# Reading the interface of a minibinder for a Stephania S-protein homolog

The target is an S-protein homolog from Stephania japonica, and the binder is a 67-residue miniprotein.

Target sequence: MRNQTYIFLGFLSFNLLCMMSLSFKMEVRIVNGLGYGERANLHCFTRDRDMGYRVLADGEEFVRNFKVRDKDINMTMFSCDVQWGMGTWYHFDAYDDVTDRNRCVSECLWVVTNDWLYVYNQMRDIWEFWPYEPIM

Starting binder: NKKEKEKELFKEYAKRLEKAQEKLVKKMRKEGGLSKKTKKKIFKATLALAIEYMKEYKKSVKELYAQ

Computed backbone of the complex, before any changes:
């Protein structure tokens, strides 16, 4: 009787721990694809962290690994603002838990270009394009 | 106005590119399966196609604003 109870409670605890530990490693990669030696200014942040401003040289990447379903991360998990040349700042969500679950498997790969913001859809094996959204 | 027409051009080219990539991916998966080698080939081919469509879009935008 007590052995059956401990086995049952152990089973419940294990299942609860498995449910609480369900998280996925995700990588955001943002590539400066502007070309011609053009530098990009990048400012990325989450609800809890401001990652500061940085400069990406032509072809340089910004890379961050994080867990999806972390309690401290909301539905818009990873946001970035980007600027180059004499242009304005443009905003994009580099990872949105609702949208990107059907796009990103192991990584969300973004390429900043002069024309369009590119993101790779790993589920469909295609590139998706976004117009730049000015902050102001 | 021209800004509205530019937005429509973007949507049109994005839709055409999506369909063109889906067709290419379907064909390449049929030929090569789901191997890592085939995924690399698909990645490169779709990137090349995307660059081609971007160039055509830019040309159309230039023509729109030259009117």
């Amino acid at each position: 009787m007590r052995n059956q109870t401990y086995i049952f409670l152990g089973f419940l605890s294990f299942n609860l721990l498995c449910m609480m530990s369900l998280s996925f490693k995700m990588e955001v990669r943002i590539v400066n694809g502007l070309g011609y030696g053009e530098r990009a200014n990048l400012h990325c942040f989450t609800r809890d962290r401001d990652m500061g401003y940085r400069v990406l040289a032509d072809g340089e990447e910004f890379v961050r690994n994080f867990k999806v379903r972390d309690k401290d991360i909301n539905m818009t998990m990873f946001s970035c603002d980007v600027q180059w040349g004499m242009g304005t700042w443009y905003h994009f969500d580099a990872y949105d838990d609702v949208t990107d679950r059907n796009r990103c498997v192991s990584e969300c790969l973004w390429v900043v270009t002069n024309d369009w913001l590119y993101v790779y859809n790993q589920m469909r094996d295609i590139w998706e394009f976004w117009p730049y959204e000015p902050i102001m | 106005n021209k800004k509205e027409k530019e937005k429509e051009l973007f949507k049109e080219y994005a839709k055409r590119l999506e369909k063109a990539q889906e067709k290419l991916v379907k064909k390449m998966r049929k030929e090569g399966g789901l191997s890592k080698k085939t995924k690399k080939k698909i990645f490169k081919a779709t990137l090349a196609l995307a660059i081609e469509y971007m160039k055509e879009y830019k040309k159309s935008v230039k023509e729109l604003y030259a009117q």

The starting design lays two helices against the target's strands and adjoining loops. On helix 1, F10, L17 and Q21 reach a surface that includes target I126, W127 and F129, while E18, E22 and R29 form salt bridges with target R124 or D125. Helix 2 runs from K39, beside target D125, past the aromatic Y120, W127 and Y118, to Y57 and K58 at the loop carrying target D115 and W116.

All structures and binding outcomes here are computed, and none is measured. Each design is compared with the reference, the best design up to that point. Edited positions always belong to the binder.

## 1. T46→Q

T46, on helix 2, only grazes target Y120, D125 and W127. Lengthening it to glutamine is predicted to be strongly deleterious. No reliable bound arrangement emerges, so there are no new contacts to explain the loss. The starting design remains the reference.

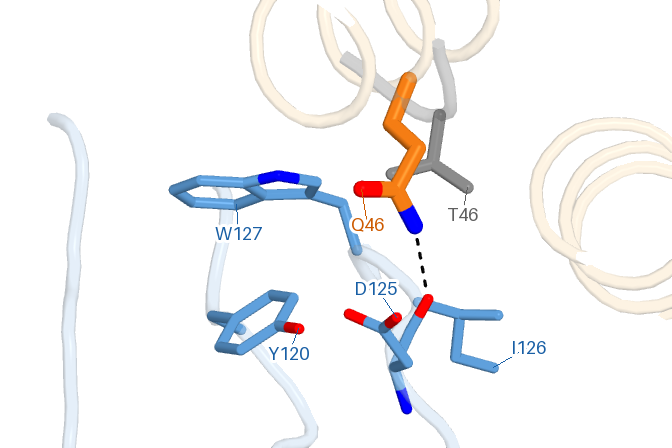
T46→Q near target Y120, D125, I126 and W127, with the old side chain gray, the new one orange and target residues blue. Here and below, any dashes link polar atoms that lie close in one sampled model; a bond that most other predictions lack is treated as absent in the text.

## 2. L47→F and K58→E

Both positions lie on helix 2: L47 rests against target W127, and K58 contacts D115 and forms a salt bridge with it. The pair comes out far behind in the prediction, without a credible complex. Glutamate could repel D115 and phenylalanine could crowd W127, but their effects cannot be separated.

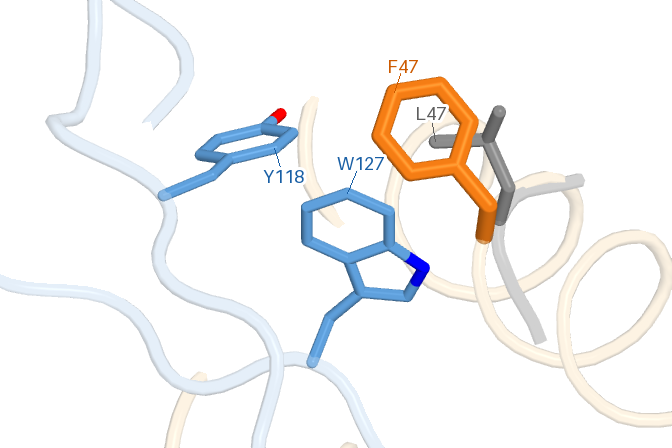
L47→F laid onto the earlier pose, with target Y118 and W127.

## 3. Q21→H and Y57→I

Q21, on helix 1, lies against target I126 and W127 and hydrogen-bonds to the W127 backbone. Y57, on helix 2, leans on target W116. Predicted affinity is much lower, and the binder's placement becomes uncertain. Histidine may not reproduce glutamine's hydrogen bond, and isoleucine offers W116 no ring; either could matter.

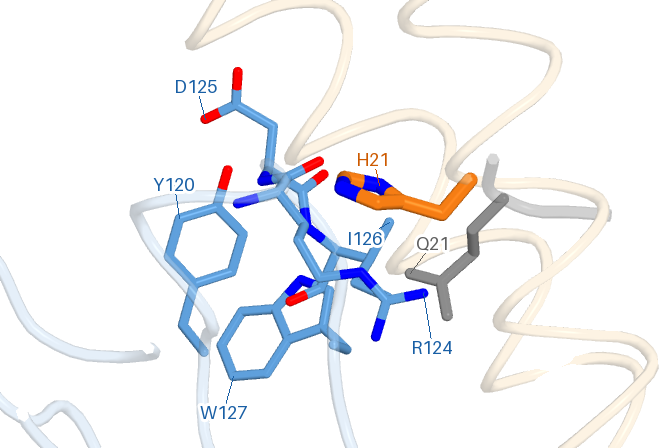
Q21→H laid onto the earlier pose, with target Y120, R124, D125, I126 and W127.

## 4. Y57→W

Here the tyrosine against target W116 becomes a larger aromatic, with no other edit. This is expected to hurt. W57 keeps the W116 contact and also touches D115, so lost contact is not the explanation. Tyrosine's size or shape may simply suit this loop better.

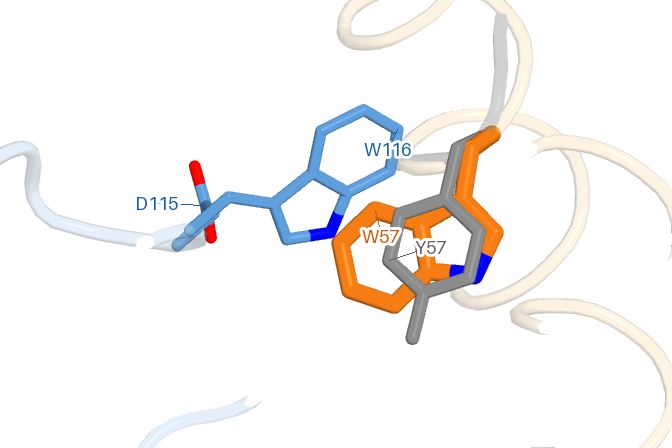
Y57→W beside target D115 and W116.

## 5. F10→L and Y57→L

F10, on helix 1, touches target W116, F129, W130 and P131, while Y57 meets W116 from the other helix. Replacing both with leucine is predicted to be severely damaging, and no dependable pose is found. Removing both rings may leave too little surface against W116, though neither edit is isolated.

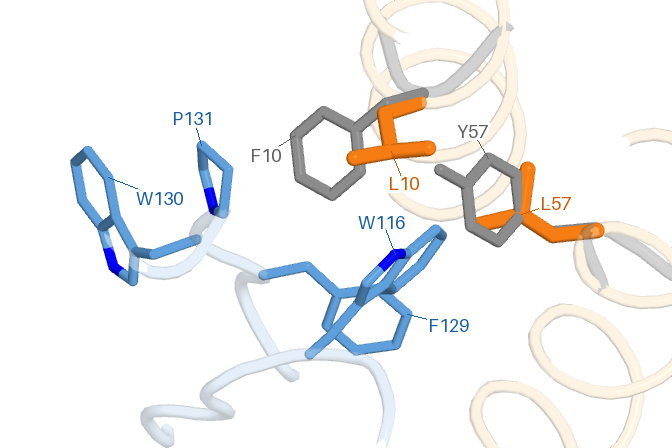
F10→L and Y57→L laid onto the earlier pose, with target W116, F129, W130 and P131.

## 6. E22→H and T46→I

E22, on helix 1, forms a salt bridge with target R124, and T46 sits lightly against Y120, D125 and W127. The prediction puts this design far behind. With no convincing complex to inspect, the cause stays open, and the starting design is still the reference.

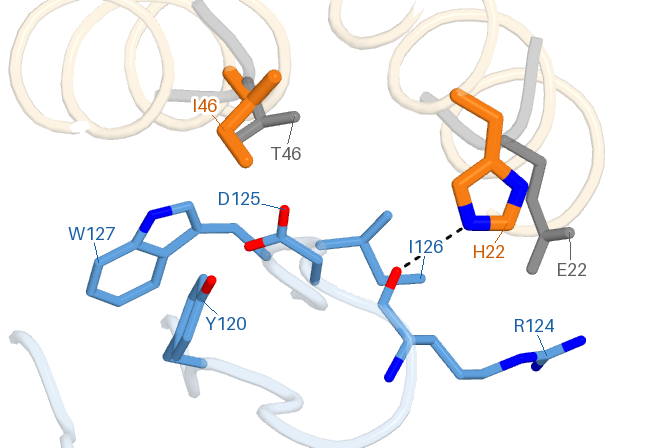
E22→H and T46→I near target Y120, R124, D125, I126 and W127.

## 7. E22→K and F43→I

One edit reverses the charge of the glutamate paired with target R124. The other shrinks F43, on helix 2, which covers target L109, Y120 and W127. Together they are predicted to be beneficial, and both enter the reference.

I43 keeps Y120 and W127, gives up L109 and makes a backbone hydrogen bond with W127. Binder L47 gains target V111, and E18 trades its packing against R124 for I126, while F10 loses W130 and P131. K22 puts like charge near R124, so the old salt bridge appears dispensable. The smaller residue at 43 may let helix 2 seat better, but neither edit can be credited alone.

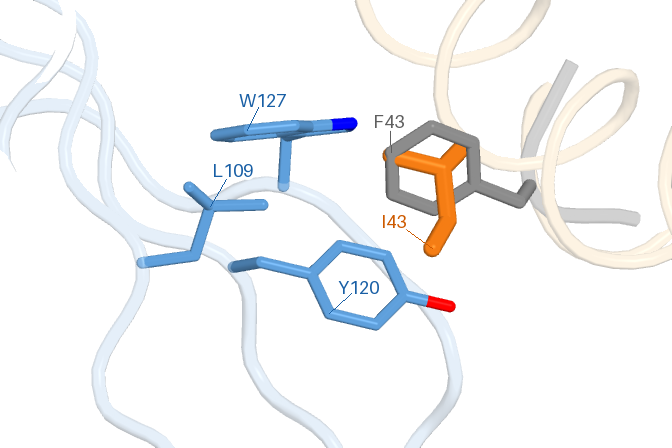
F43→I with target L109, Y120 and W127.

## 8. A14→P and T46→Q

A14, on helix 1, touches target F129, and in the current reference T46 hydrogen-bonds to W127. Predicted affinity is higher, and both edits are carried forward.

P14 keeps the F129 contact, although proline usually strains a helix. Q46 hydrogen-bonds to the backbone of target D125. The same glutamine fared very poorly in design 1, so its effect seems to depend on its surroundings, perhaps the smaller neighbor at 43 or the accompanying proline.

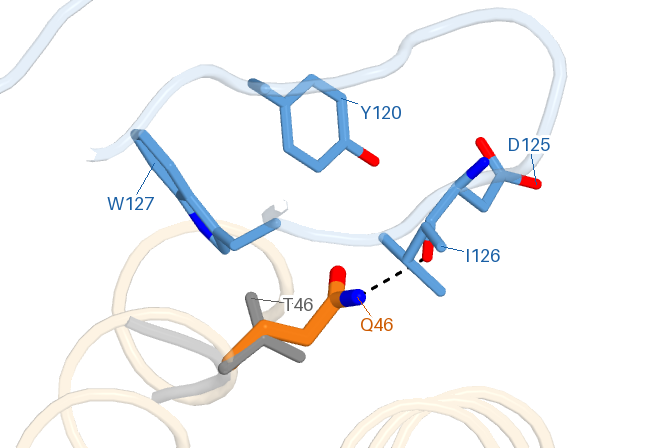
T46→Q among target Y120, D125, I126 and W127.

## 9. I51→P

I51 lies within helix 2, against target Y118. Proline here is expected to hurt badly, and the model cannot place the binder with confidence. Lacking a backbone amide hydrogen, proline probably disrupts the helix in the middle of its binding face.

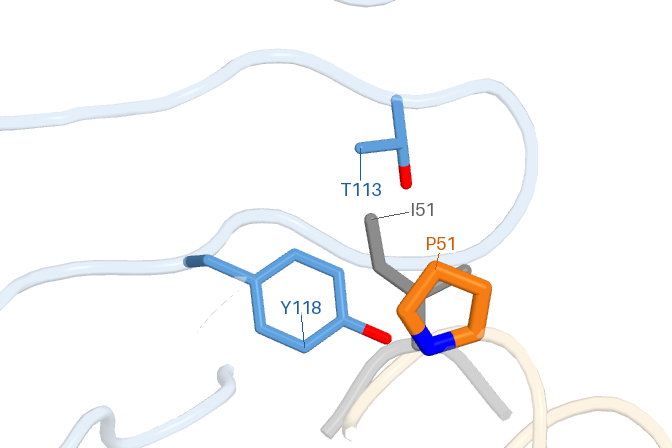
I51→P laid onto the earlier pose, with target T113 and Y118.

## 10. E18→N and Q21→M

On helix 1, E18 pairs with target R124 and touches I126. Q21 contacts I126 and W127 and bonds to the W127 backbone. This combination is predicted to be highly deleterious.

The pose shifts: N18 moves to target E128 and the F129 backbone, and M21 lies against I126 and F129. Binder F10 and K11 pick up contacts around target P131, but P14 leaves F129, and I43 loses Y120 and its bond with W127. The original polar pair may hold the binder in register along the strand.

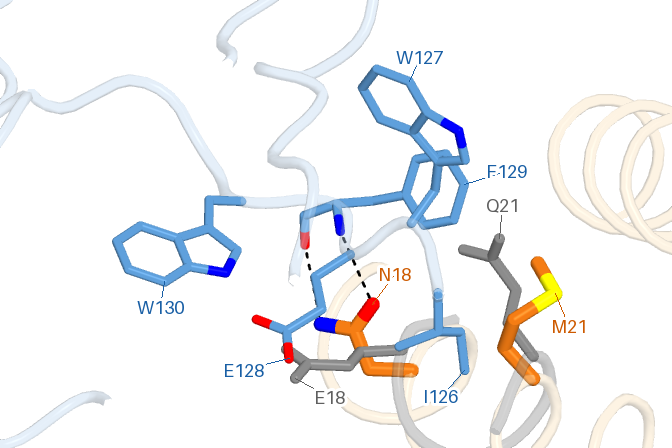
Q21→M and E18→N, with the old binder laid onto the new pose, beside target I126, W127, E128, F129 and W130.

## 11. E18→K and Y57→M

These edits replace the glutamate that pairs with target R124 and touches I126, and the tyrosine resting on W116. The design comes out behind in the prediction. K18 retains I126 but brings positive charge close to R124. M57 still touches W116, while binder L17 loses target F129. The lost salt bridge and the lost ring are both plausible causes.

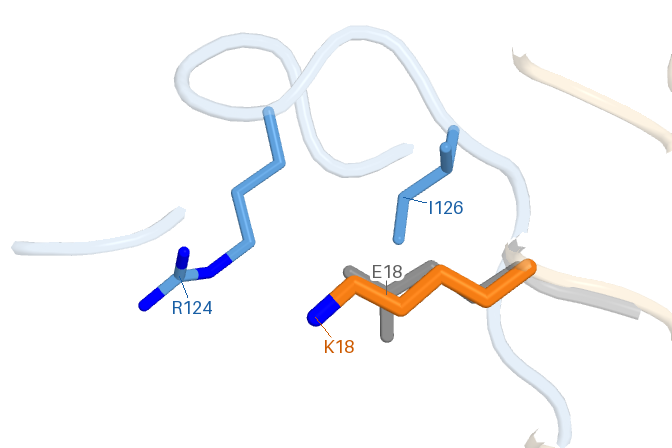
E18→K with target R124 and I126.

## 12. M54→G

M54, on helix 2, spreads across target W116, Y118 and F129. Removing its side chain is predicted to be advantageous, and this design becomes the reference.

G54 makes a backbone hydrogen bond with W116. Binder A50 now reaches target W127 and Y57 reaches F129, while F10 leaves W116 and P14 leaves F129. Methionine may have acted as a spacer, with glycine letting the helix settle closer to the aromatic surface despite its poor helix propensity.

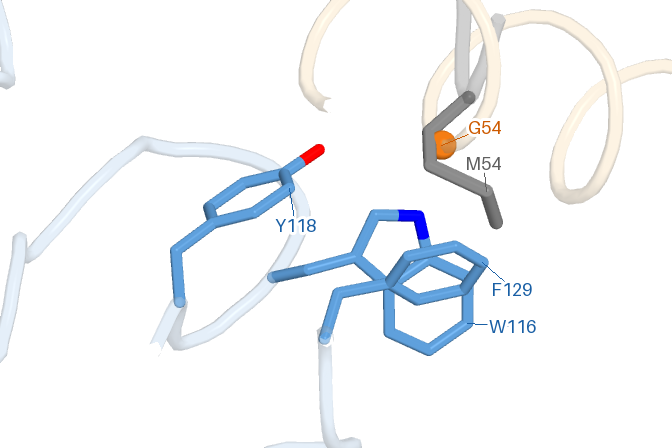
M54→G with target W116, Y118 and F129.

## 13. K36→A

K36, on helix 2, has no persistent contact with the target. The edit is predicted to be neutral. Alanine makes no lasting contact either, as suits a position outside the interface, and the reference keeps K36.

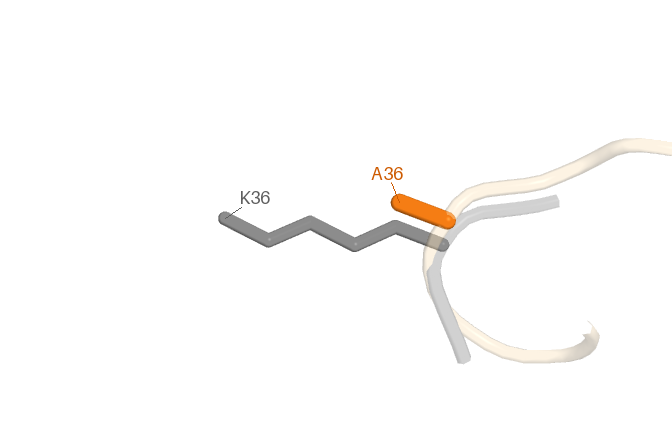
K36→A, with no target residue close enough to be drawn.

## 14. I43→R and G54→M

I43 lies against target Y120 and W127, with a backbone hydrogen bond to the latter, and G54 bonds through its backbone to W116. Predicted affinity is lower.

R43 keeps those contacts and adds L109 and a salt bridge with target E107. M54 regains its aromatic neighbors and helix 1 recovers contacts, but A50 loses target W127 and Y57 loses F129. This largely undoes the rearrangement in design 12, which points to methionine, although arginine's own effect is unknown.

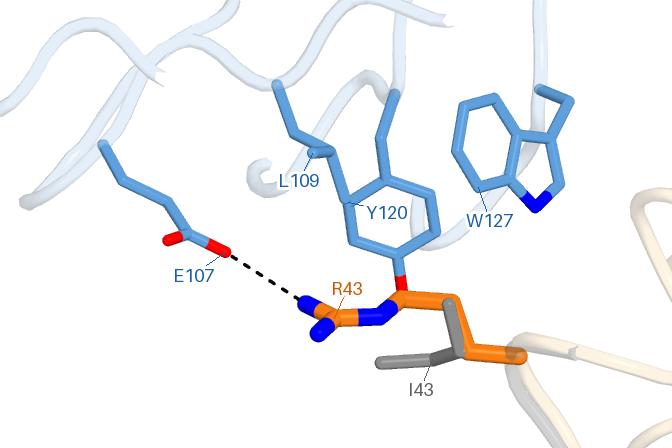
I43→R with target E107, L109, Y120 and W127.

## 15. I51→T

The isoleucine against target Y118 becomes a smaller, more polar residue. The edit is predicted to be tolerated, with about the same result as the reference, which keeps I51. T51 still touches Y118, suggesting that a modest branched side chain is enough here.

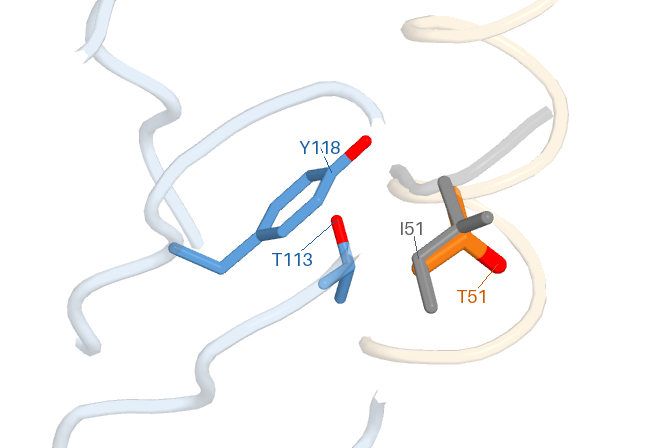
I51→T beside target T113 and Y118.

## 16. R29→K and Q46→K

R29, on helix 1, forms a salt bridge with target D125, while Q46 hydrogen-bonds to that residue's backbone. The two lysines come out far behind in the prediction.

K29 has no stable contact. K46 keeps the backbone bond, takes over the D125 salt bridge and bonds to Y120. However, binder K22 loses its hydrogen bond to the target R124 backbone, and I43 loses Y120. The new bonds may not repay the lost anchoring and packing, though the blame cannot be divided between the edits.

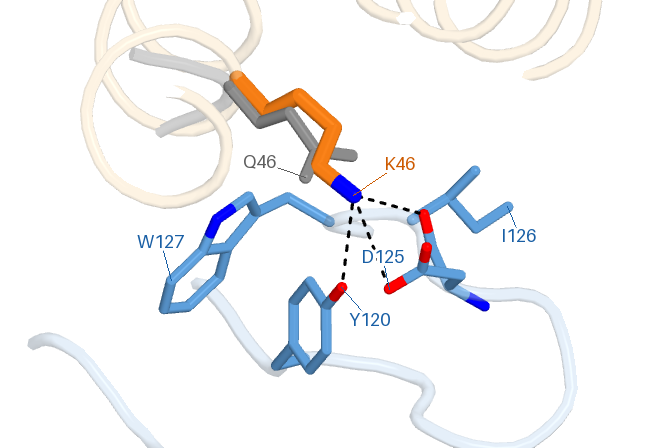
Q46→K among target Y120, D125, I126 and W127.

## The best design and what the target favors

Design 12 is the best overall, carrying A14→P, E22→K, F43→I, T46→Q and M54→G. It comes out far ahead of the start in the prediction, with a confidently modelled interface.

Final binder: NKKEKEKELFKEYPKRLEKAQKKLVKKMRKEGGLSKKTKKKIIKAQLALAIEYGKEYKKSVKELYAQ

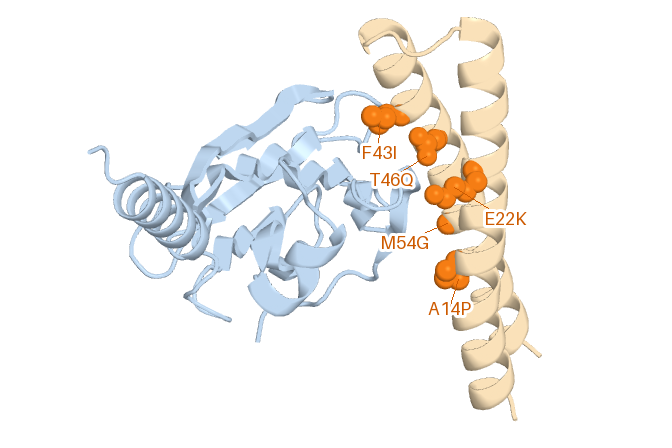
The whole final complex, with the target pale blue, the binder pale orange and side chains that differ from the start as orange spheres.

The predictions favor a helix 2 lying close against target W116, Y118, Y120 and W127. That means compact hydrophobic residues at binder positions 43 and 47, alanine at 50, isoleucine or threonine at 51, and glycine at 54. Tyrosine is preferred at 57, where it meets target W116 and F129; every design replacing it falls behind, though only tryptophan is tested alone. Binder L17 also covers F129.

Around this core, the predictions favor polar partners for the target's charges and exposed backbone: E18 for R124, Q21 for the W127 backbone, R29 for D125 and K58 for D115. K22 and Q46 bond to the backbones of R124 and D125, but Q46 is favored only alongside other edits. Evidence for these positions comes mostly from paired edits, so it supports the arrangement more firmly than any one residue.

The predictions argue against proline at 51, methionine at 54, tryptophan at 57, and replacing E18 and Q21, or R29 and Q46, together. Added contacts or salt bridges do not by themselves signal a gain; on this target, a close fit of the helix appears to matter more.